Scientist: How does a binder grip a surface where alanines and leucines lie among charged side chains? That is the problem at this largely helical site on a NIPSNAP family protein from Hyphomicrobiales.

The target: MILEERDYHIVPGRIAEFIATYEQLGLKIQTEILGGFIGHFICDIGELNHVVALWRYETIADREERRARMLAHPGWQTYLEAIKGMIERQNIRILKPTAISPMV

The starting nanobody: QVQLVESGGGLVQAGGSLRLSCAASGFTLSDYLTGWYRQAPGKQRELVAAITRSGILIYADFVEGRFTISRGNAKNTVYLQMNSLSVEDTAVYYCATVREDYGNNLDSYWGQGTQVTVSS

Modelled complex:
């Protein structure tokens, strides 16, 4: 398995709007197509105005195929238009579990 | 100026074929996911087929092997070859592009559509 961490740097003051818009327009599309939803978090202490999403995939190829289907979904284009200007930057990490990880 | 222009629609008998073209100007199509979508009267717009930047092909289940999407990078054009057409394929067909993996730099362009009418 692999774990994808998606770290979204949200424009200060727009966190609640971003999360609400994602729940309304993006979440169902992503969970139905990507499949491996682990969690959606805010940074409560430290680097404020970050939203972190965690996704599980079997392989890099599986991730690429699923994300392509998500991007092609017409509702995803609607979601991206609705959040235009809310994200300053995003970073990703593709992670593999170590032997001590309970997630394998 | 950025523009997508669809062509190749028209009236065709059931069992026939059409080839749709989507020509882009003002940007490079191969930097985007490009898709064909359709909308019949009273129905929601639905994905028909898409091709990603890297060449991954996506087809809706209803296509059932009848349609083929391809990209001609030298002509900055995406094609939809439609074979074995049935009356249920009657719709306005739209070409659209979207940038992969960008929330802040979303570029999404739509063409004006081309009508496909399949007669029995």
């Amino acid at each position: 398995m692999i774990l994808e961490e998606r770290d979204y740097h949200i424009v200060p003051g727009r966190i609640a709007e971003f999360i609400a818009t994602y729940e309304q327009l993006g979440l169902k599309i992503q969970t139905e197509i990507l499949g491996g939803f682990i969690g959606h978090f805010i940074c409560d202490i430290g680097e404020l105005n970050h939203v972190v999403a965690l996704w599980r995939y079997e392989t890099i190829a599986d991730r690429e195929e699923r994300r392509a289907r998500m991007l092609a979904h017409p509702g995803w284009q609607t979601y991206l238009e609705a959040i235009k200007g809310m994200i300053e930057r995003q970073n990703i990490r593709i992670l593999k579990p170590t032997a001590i990880s309970p997630m394998v | 100026q950025v523009q997508l222009v669809e062509s190749g629609g028209g009236l065709v008998q059931a069992g026939g074929s059409l080839r749709l073209s989507c020509a882009a100007s003002g940007f490079t199509l191969s930097d985007y996911l490009t898709g064909w979508y359709r909308q019949a009267p009273g129905k929601q717009r639905e994905l028909v087929a898409a091709i990603t930047r890297s060449g991954i092909l996506i087809y809706a289940d209803f296509v059932e092997g009848r349609f083929t999407i391809s990209r001609g990078n030298a002509k900055n054009t995406v094609y939809l070859q439609m074979n074995s057409l049935s009356v249920e394929d009657t719709a306005v067909y739209y070409c659209a592009t979207v940038r992969e993996d960008y929330g802040n730099n979303l570029d999404s362009y739509w063409g004006q559509g081309t009508q496909v009418t399949v007669s029995s």

Colleague: The structures and binding effects are all model predictions, so experiments might disagree. Numbering is sequential along each chain and follows no antibody scheme.

Scientist: Binder Ile56 in CDR2 grazes target Glu64, and Val98 in CDR3 rests against target Leu71 and Gln77. Is the binder improved by p.Ile56Leu with p.Val98Ile?

Colleague: It appears not; predicted binding hardly changes, so the start remains the running best. Leu56 meets target Glu64 and Glu65, while Ile98 trades target Gln77 for Ala72. Gains and losses may cancel.

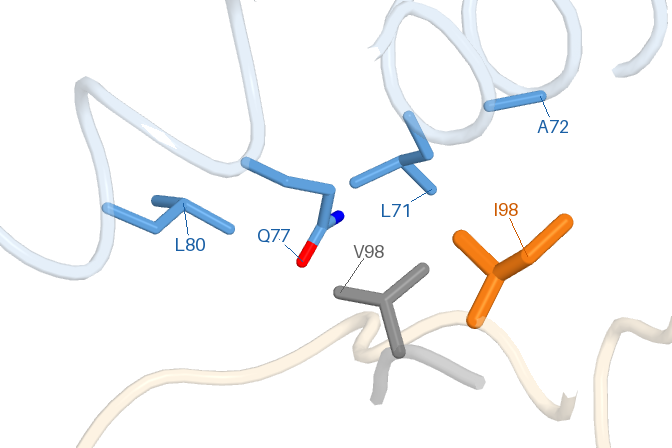
Mutation p.Val98Ile, old side chain gray and new orange, with target Leu71, Ala72 and Gln77 in blue. These views use one predicted model apiece and draw its polar contacts as dashes; a bond that most other predictions lack is treated as absent in the text.

Scientist: Binder Leu106 in CDR3 lies against target Leu80 and Glu81. Do p.Val98Leu and p.Leu106Val push affinity up or down?

Colleague: Down, in the prediction. Leu98 touches target Ala72 and Gln77, but Val106 has no lasting contact, perhaps because it is too short.

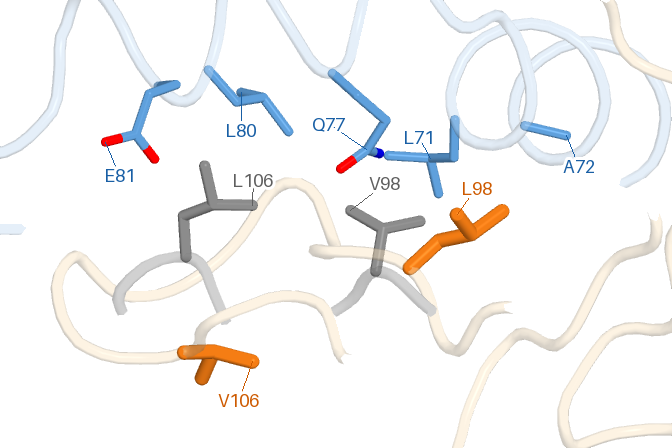
Mutations p.Val98Leu and p.Leu106Val with target Ala72, Gln77 and Leu80.

Scientist: Binder Glu100 in CDR3 touches target Leu71. How would you describe the impact of p.Glu100Tyr with p.Leu106Val?

Colleague: Negative, as modelled. Tyr100 hydrogen-bonds to the backbone of target Leu71, while Val106 keeps only target Leu80. Valine is again a suspect, though never tested alone.

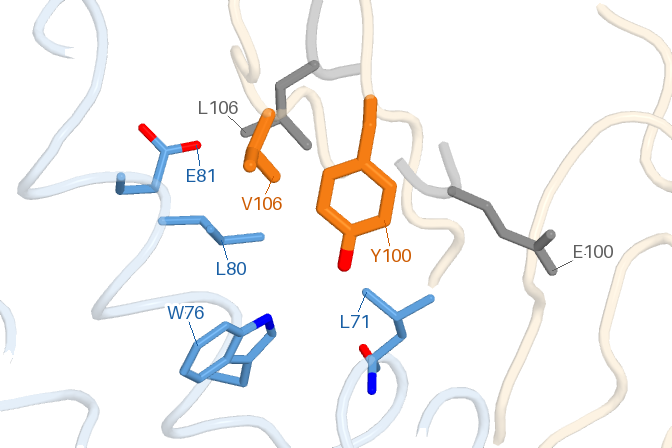
Mutations p.Glu100Tyr and p.Leu106Val with target Leu71, Leu80 and Glu81.

Scientist: Predict the effect of p.Ile56Tyr and p.Leu106Phe on complex formation.

Colleague: It is predicted to be favoured, making this the running best. Tyr56 meets target Glu65, and Phe106 spans target Gln77, Leu80, Glu81 and Lys84. Even polar side chains have hydrocarbon stems, which the ring plausibly covers.

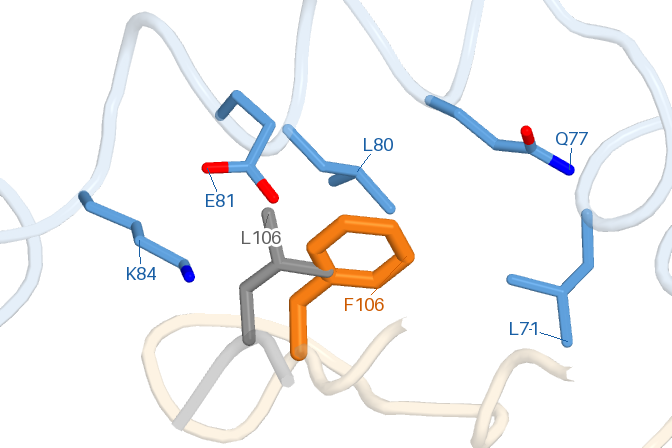
Mutation p.Leu106Phe with target Gln77, Leu80, Glu81 and Lys84.

Scientist: Binder Leu33 in CDR1 touches target Leu71 and Ala72, whereas Arg99 in CDR3 has no steady partner. With p.Leu33Tyr and p.Arg99Met, is binding tightened or loosened?

Colleague: Greatly loosened, by the look of the model. Tyr33 keeps those neighbours, but the binder shifts and sheds contacts elsewhere. The ring may be too bulky, or the arginine may matter indirectly.

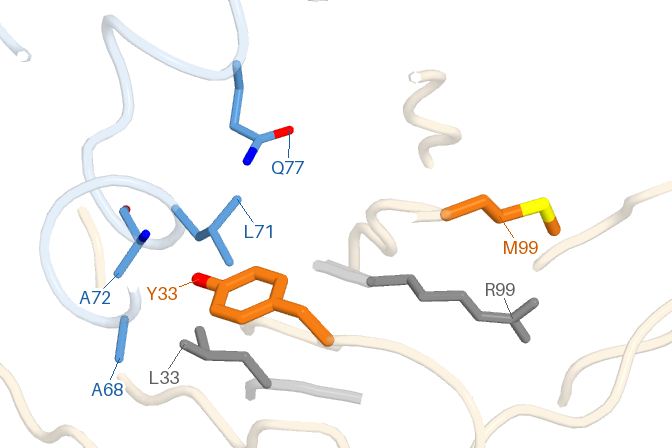
Mutations p.Leu33Tyr and p.Arg99Met with target Leu71 and Ala72.

Scientist: Is the binder improved by p.Tyr56Ile, taking the ring away from target Glu65?

Colleague: It appears not; predicted binding is about the same, and Tyr56 stays. Ile56 makes no stable contact, which suggests Phe106 supplied the earlier gain.

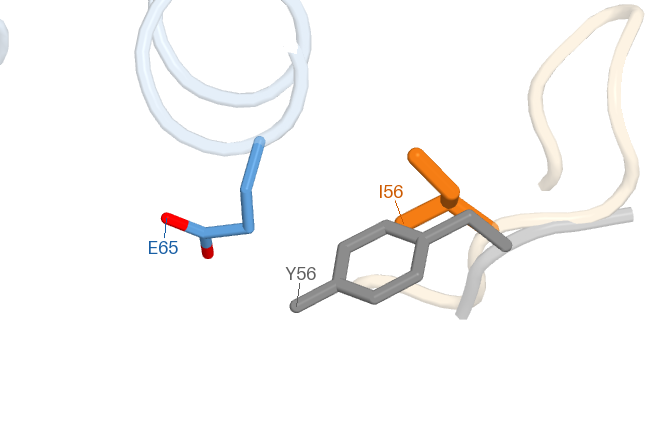
Mutation p.Tyr56Ile with target Glu65.

Scientist: Does p.Phe106His, changing the ring that spans target Gln77 to Lys84, push affinity up or down?

Colleague: Down, as computed. His106 retains only target Leu80. A smaller, more polar ring probably covers this patch less well.

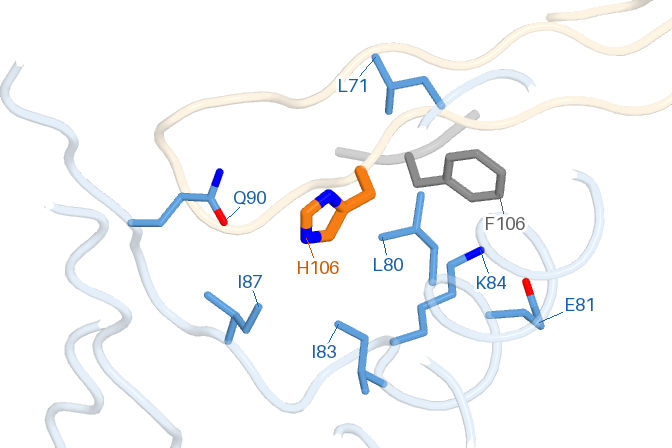
Mutation p.Phe106His with target Leu80, Glu81 and Lys84.

Scientist: What is the impact of p.Tyr56Asn, beside target Glu65, with p.Val98Arg, beside target Leu71 and Gln77?

Colleague: Strongly negative, the model suggests. Asn56 loses contact, while Arg98 keeps valine's partners and hydrogen-bonds to target Gln77. Since position 56 has tolerated change, I suspect the cost of confining a large, charged arginine.

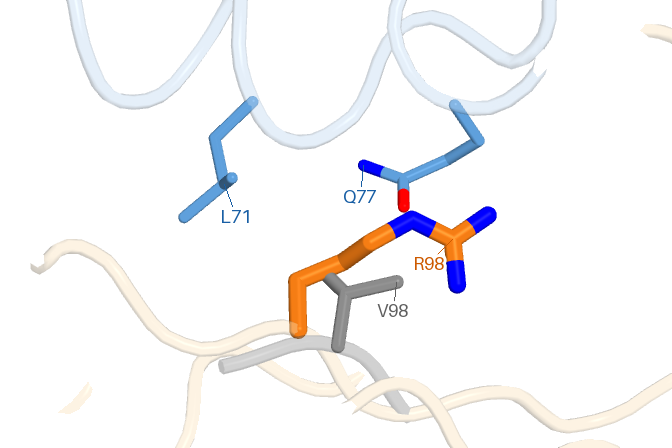
Mutation p.Val98Arg with target Leu71 and Gln77.

Scientist: Binder Ser108 in CDR3 brushes target Glu81, which Phe106 also touches. What do you predict for p.Phe106Lys with p.Ser108Gln?

Colleague: Complex formation is predicted to be heavily disfavoured. Lys106 finds no steady partner, and Gln108 only skims target Gln77. Lost nonpolar packing is the likely cause, possibly with repulsion from target Lys84.

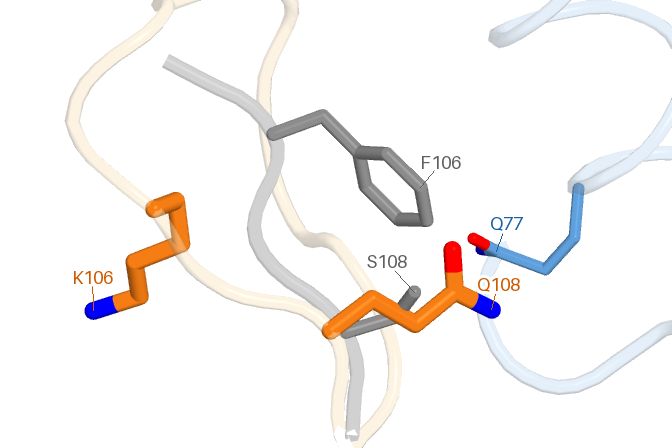
Mutations p.Phe106Lys and p.Ser108Gln with target Gln77.

Scientist: Binder Ile58 in CDR2 sits on target Ala68 and Arg69; Asp101 in CDR3 has no lasting contact. Do p.Ile58Leu and p.Asp101Tyr tighten or loosen binding?

Colleague: They loosen it, in the model. Leu58 keeps both partners, Tyr101 gains none, and binder Phe106 loses target Gln77. The contacts don't reveal which mutation is responsible.

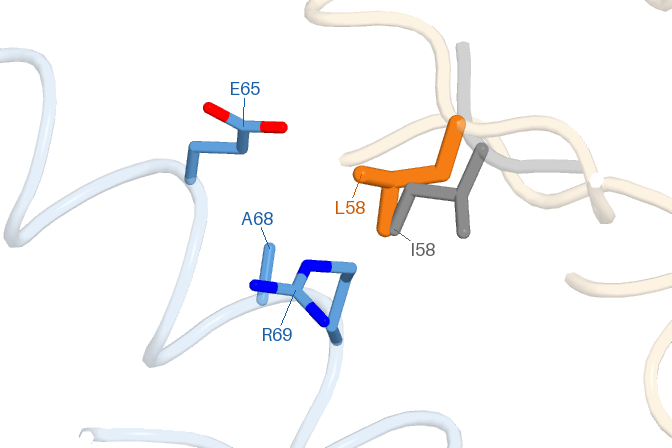
Mutation p.Ile58Leu with target Ala68 and Arg69.

Scientist: Binder Gly103 in CDR3 skims target Ile87 and Gln90. Is the binder improved by p.Gly103Thr with p.Val98Asp, beside target Leu71?

Colleague: It appears not; predicted binding worsens. Asp98 forms a salt bridge with target Arg67, and Thr103's backbone hydrogen-bonds to target Gln90. But the binder shifts, losing Leu33's packing and framework Tyr37's hydrogen bond to the backbone of target Ala72. The new bonds apparently cannot compensate.

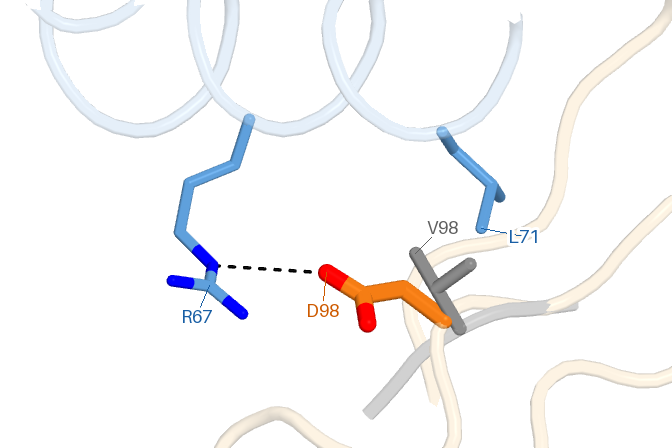
Mutation p.Val98Asp with target Arg67 and Leu71.

Scientist: Binder Thr52 in CDR2 just reaches target Ala68. Does p.Thr52Ser push affinity up or down?

Colleague: Up, as predicted by the model, so it joins the running best. Ser52 touches that alanine just as lightly. Removing a methyl group might ease crowding, but the contacts don't explain the gain.

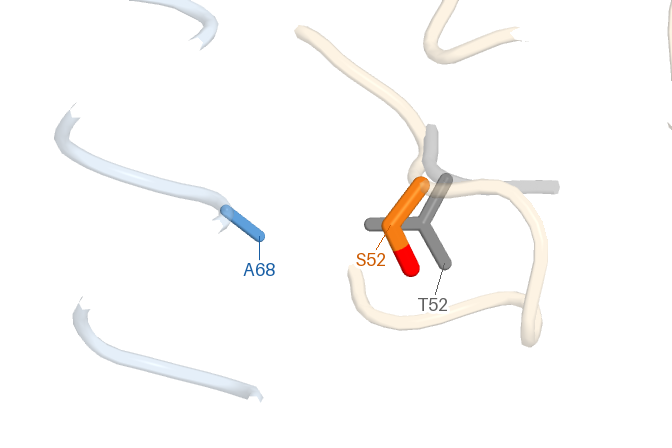
Mutation p.Thr52Ser with target Ala68.

Scientist: How would you describe the impact of p.Gly103Leu, where glycine now grazes only target Gln90?

Colleague: Most likely negligible, by the prediction, so it isn't kept. Leu103 brushes target Arg89 and Gln90, perhaps too lightly to matter.

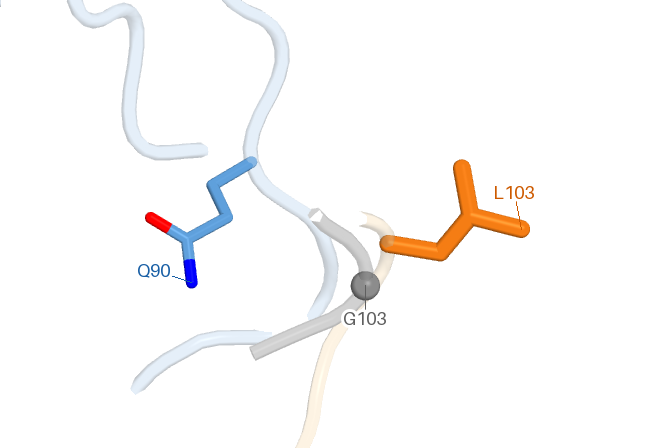
Mutation p.Gly103Leu with target Gln90.

Scientist: Predict the outcome of pairing p.Gly103Leu with p.Phe106Leu, on the patch around target Leu80.

Colleague: Complex formation is predicted to be favoured, and both enter the running best. Leu103 now settles against target Arg89, while Leu106 holds target Gln77, Leu80 and Glu81. Neither leucine looked advantageous separately, so they may cooperate in seating the loop.

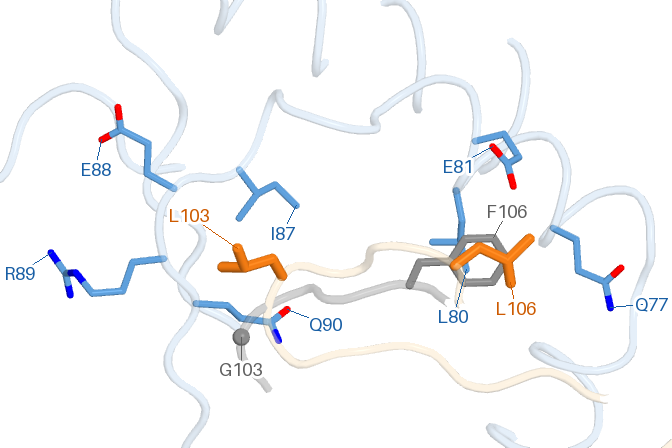
Mutations p.Gly103Leu and p.Phe106Leu with target Leu80, Glu81 and Arg89.

Scientist: Binder Arg99 now grazes target Leu71, and Ile58 still meets target Ala68 and Arg69. With p.Ile58Val and p.Arg99Val, is binding tightened or loosened?

Colleague: Much loosened, as modelled. Val58 keeps its partners and Val99 makes only glancing contact, but the binder moves and Leu103 leaves target Arg89. Either original residue may help position the loops.

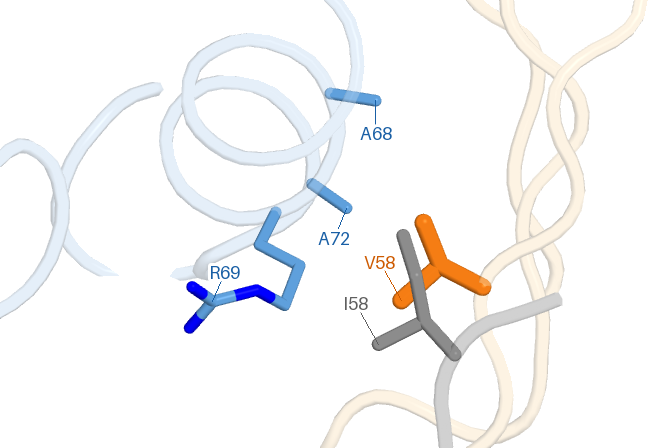
Mutation p.Ile58Val with target Ala68, Arg69 and Ala72.

Scientist: In CDR3, Tyr102's backbone hydrogen-bonds to target Gln90, and Asn104 touches target Ile87. Is the binder improved by p.Tyr102Asn with p.Asn104Ile?

Colleague: It appears not; computed binding worsens. Ile104 reaches target Ile87, Glu88 and Arg89, but Asn102 loses the hydrogen bond, which may outweigh the added packing.

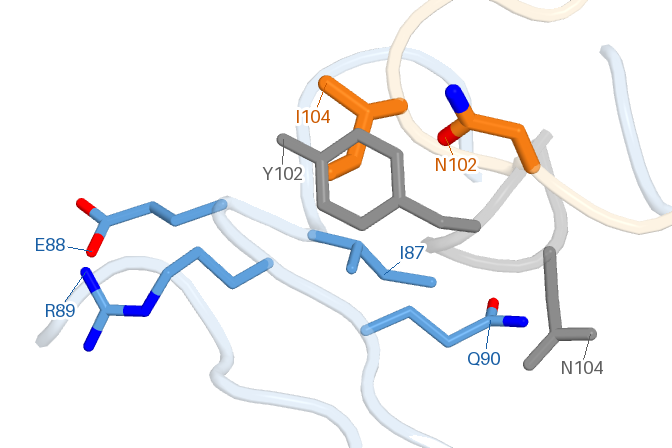
Mutations p.Tyr102Asn and p.Asn104Ile with target Ile87, Arg89 and Gln90.

Scientist: Does p.Arg99Tyr alone, at the fringe of target Leu71, push affinity up or down?

Colleague: Down, the model indicates. Tyr99 has no steady contact. So small a contact change explains little; arginine may instead support the loop's shape.

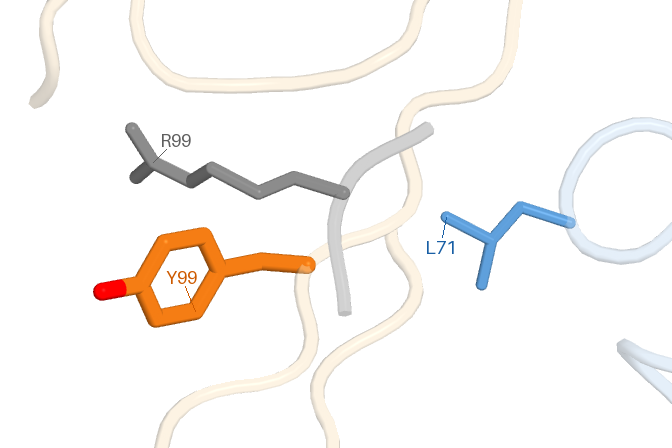
Mutation p.Arg99Tyr with target Leu71.

Scientist: Back beside target Gln90 and Ile87, what is the impact of p.Tyr102Leu with p.Asn104Met?

Colleague: Negligible, in the prediction, so the running best stands. Leu102 preserves the backbone hydrogen bond, and Met104 touches target Tyr8, Trp76, Leu80, Ile83 and Ile87. Immobilising a flexible methionine may offset that packing.

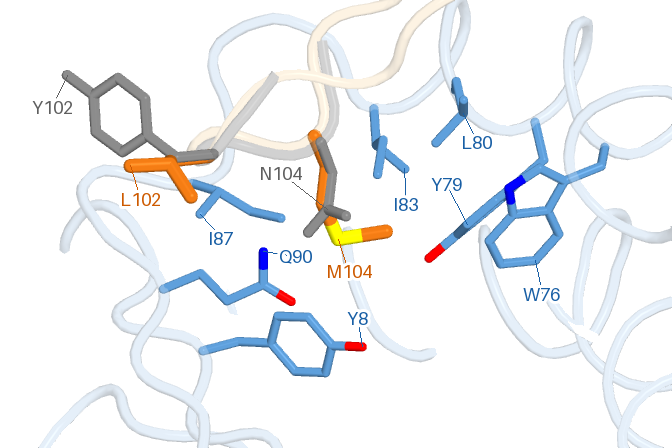
Mutations p.Tyr102Leu and p.Asn104Met with target Tyr8, Trp76, Ile87 and Gln90.

Scientist: Which design is best overall?

Colleague: The one carrying p.Thr52Ser, p.Ile56Tyr and p.Gly103Leu, with position 106 back at leucine. It is predicted to bind far better than the start, with a confidently modelled interface.

Its sequence: QVQLVESGGGLVQAGGSLRLSCAASGFTLSDYLTGWYRQAPGKQRELVAAISRSGYLIYADFVEGRFTISRGNAKNTVYLQMNSLSVEDTAVYYCATVREDYLNNLDSYWGQGTQVTVSS

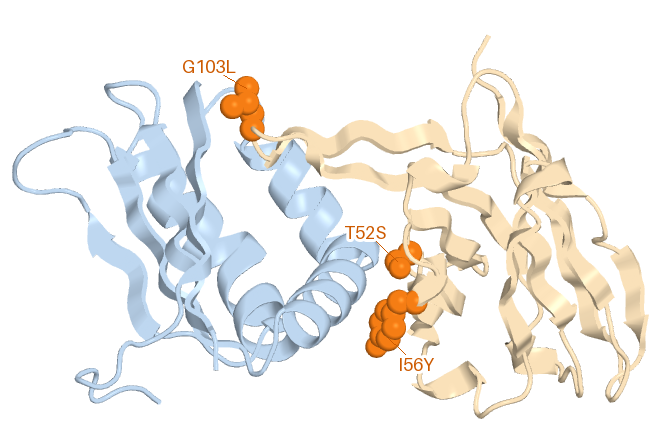
The final complex, target pale blue and binder pale orange, with side chains that differ from the start as orange spheres.

Scientist: So what does this target want from a binder?

Colleague: The predictions favour nonpolar side chains against its helices: binder Leu33 and Ile58 around target Ala68, Val98 on target Leu71 and Gln77, and leucine or phenylalanine at 106 over target Leu80, leucine being preferred alongside Leu103. The best design also has polar links, from binder Tyr37 to target Ala72 and Gln77, Glu100 to target Arg67, and the backbone at 102 to target Gln90.

They also favour binder Ser52 and Arg99, despite their scant contacts, while position 56 seems tolerant. They disfavour histidine at 106 and, on the evidence of paired mutations only, valine or lysine there, charge at 98, tyrosine at 33 and replacing Ile58. Extra contacts alone don't ensure better predicted binding, particularly when existing ones are displaced.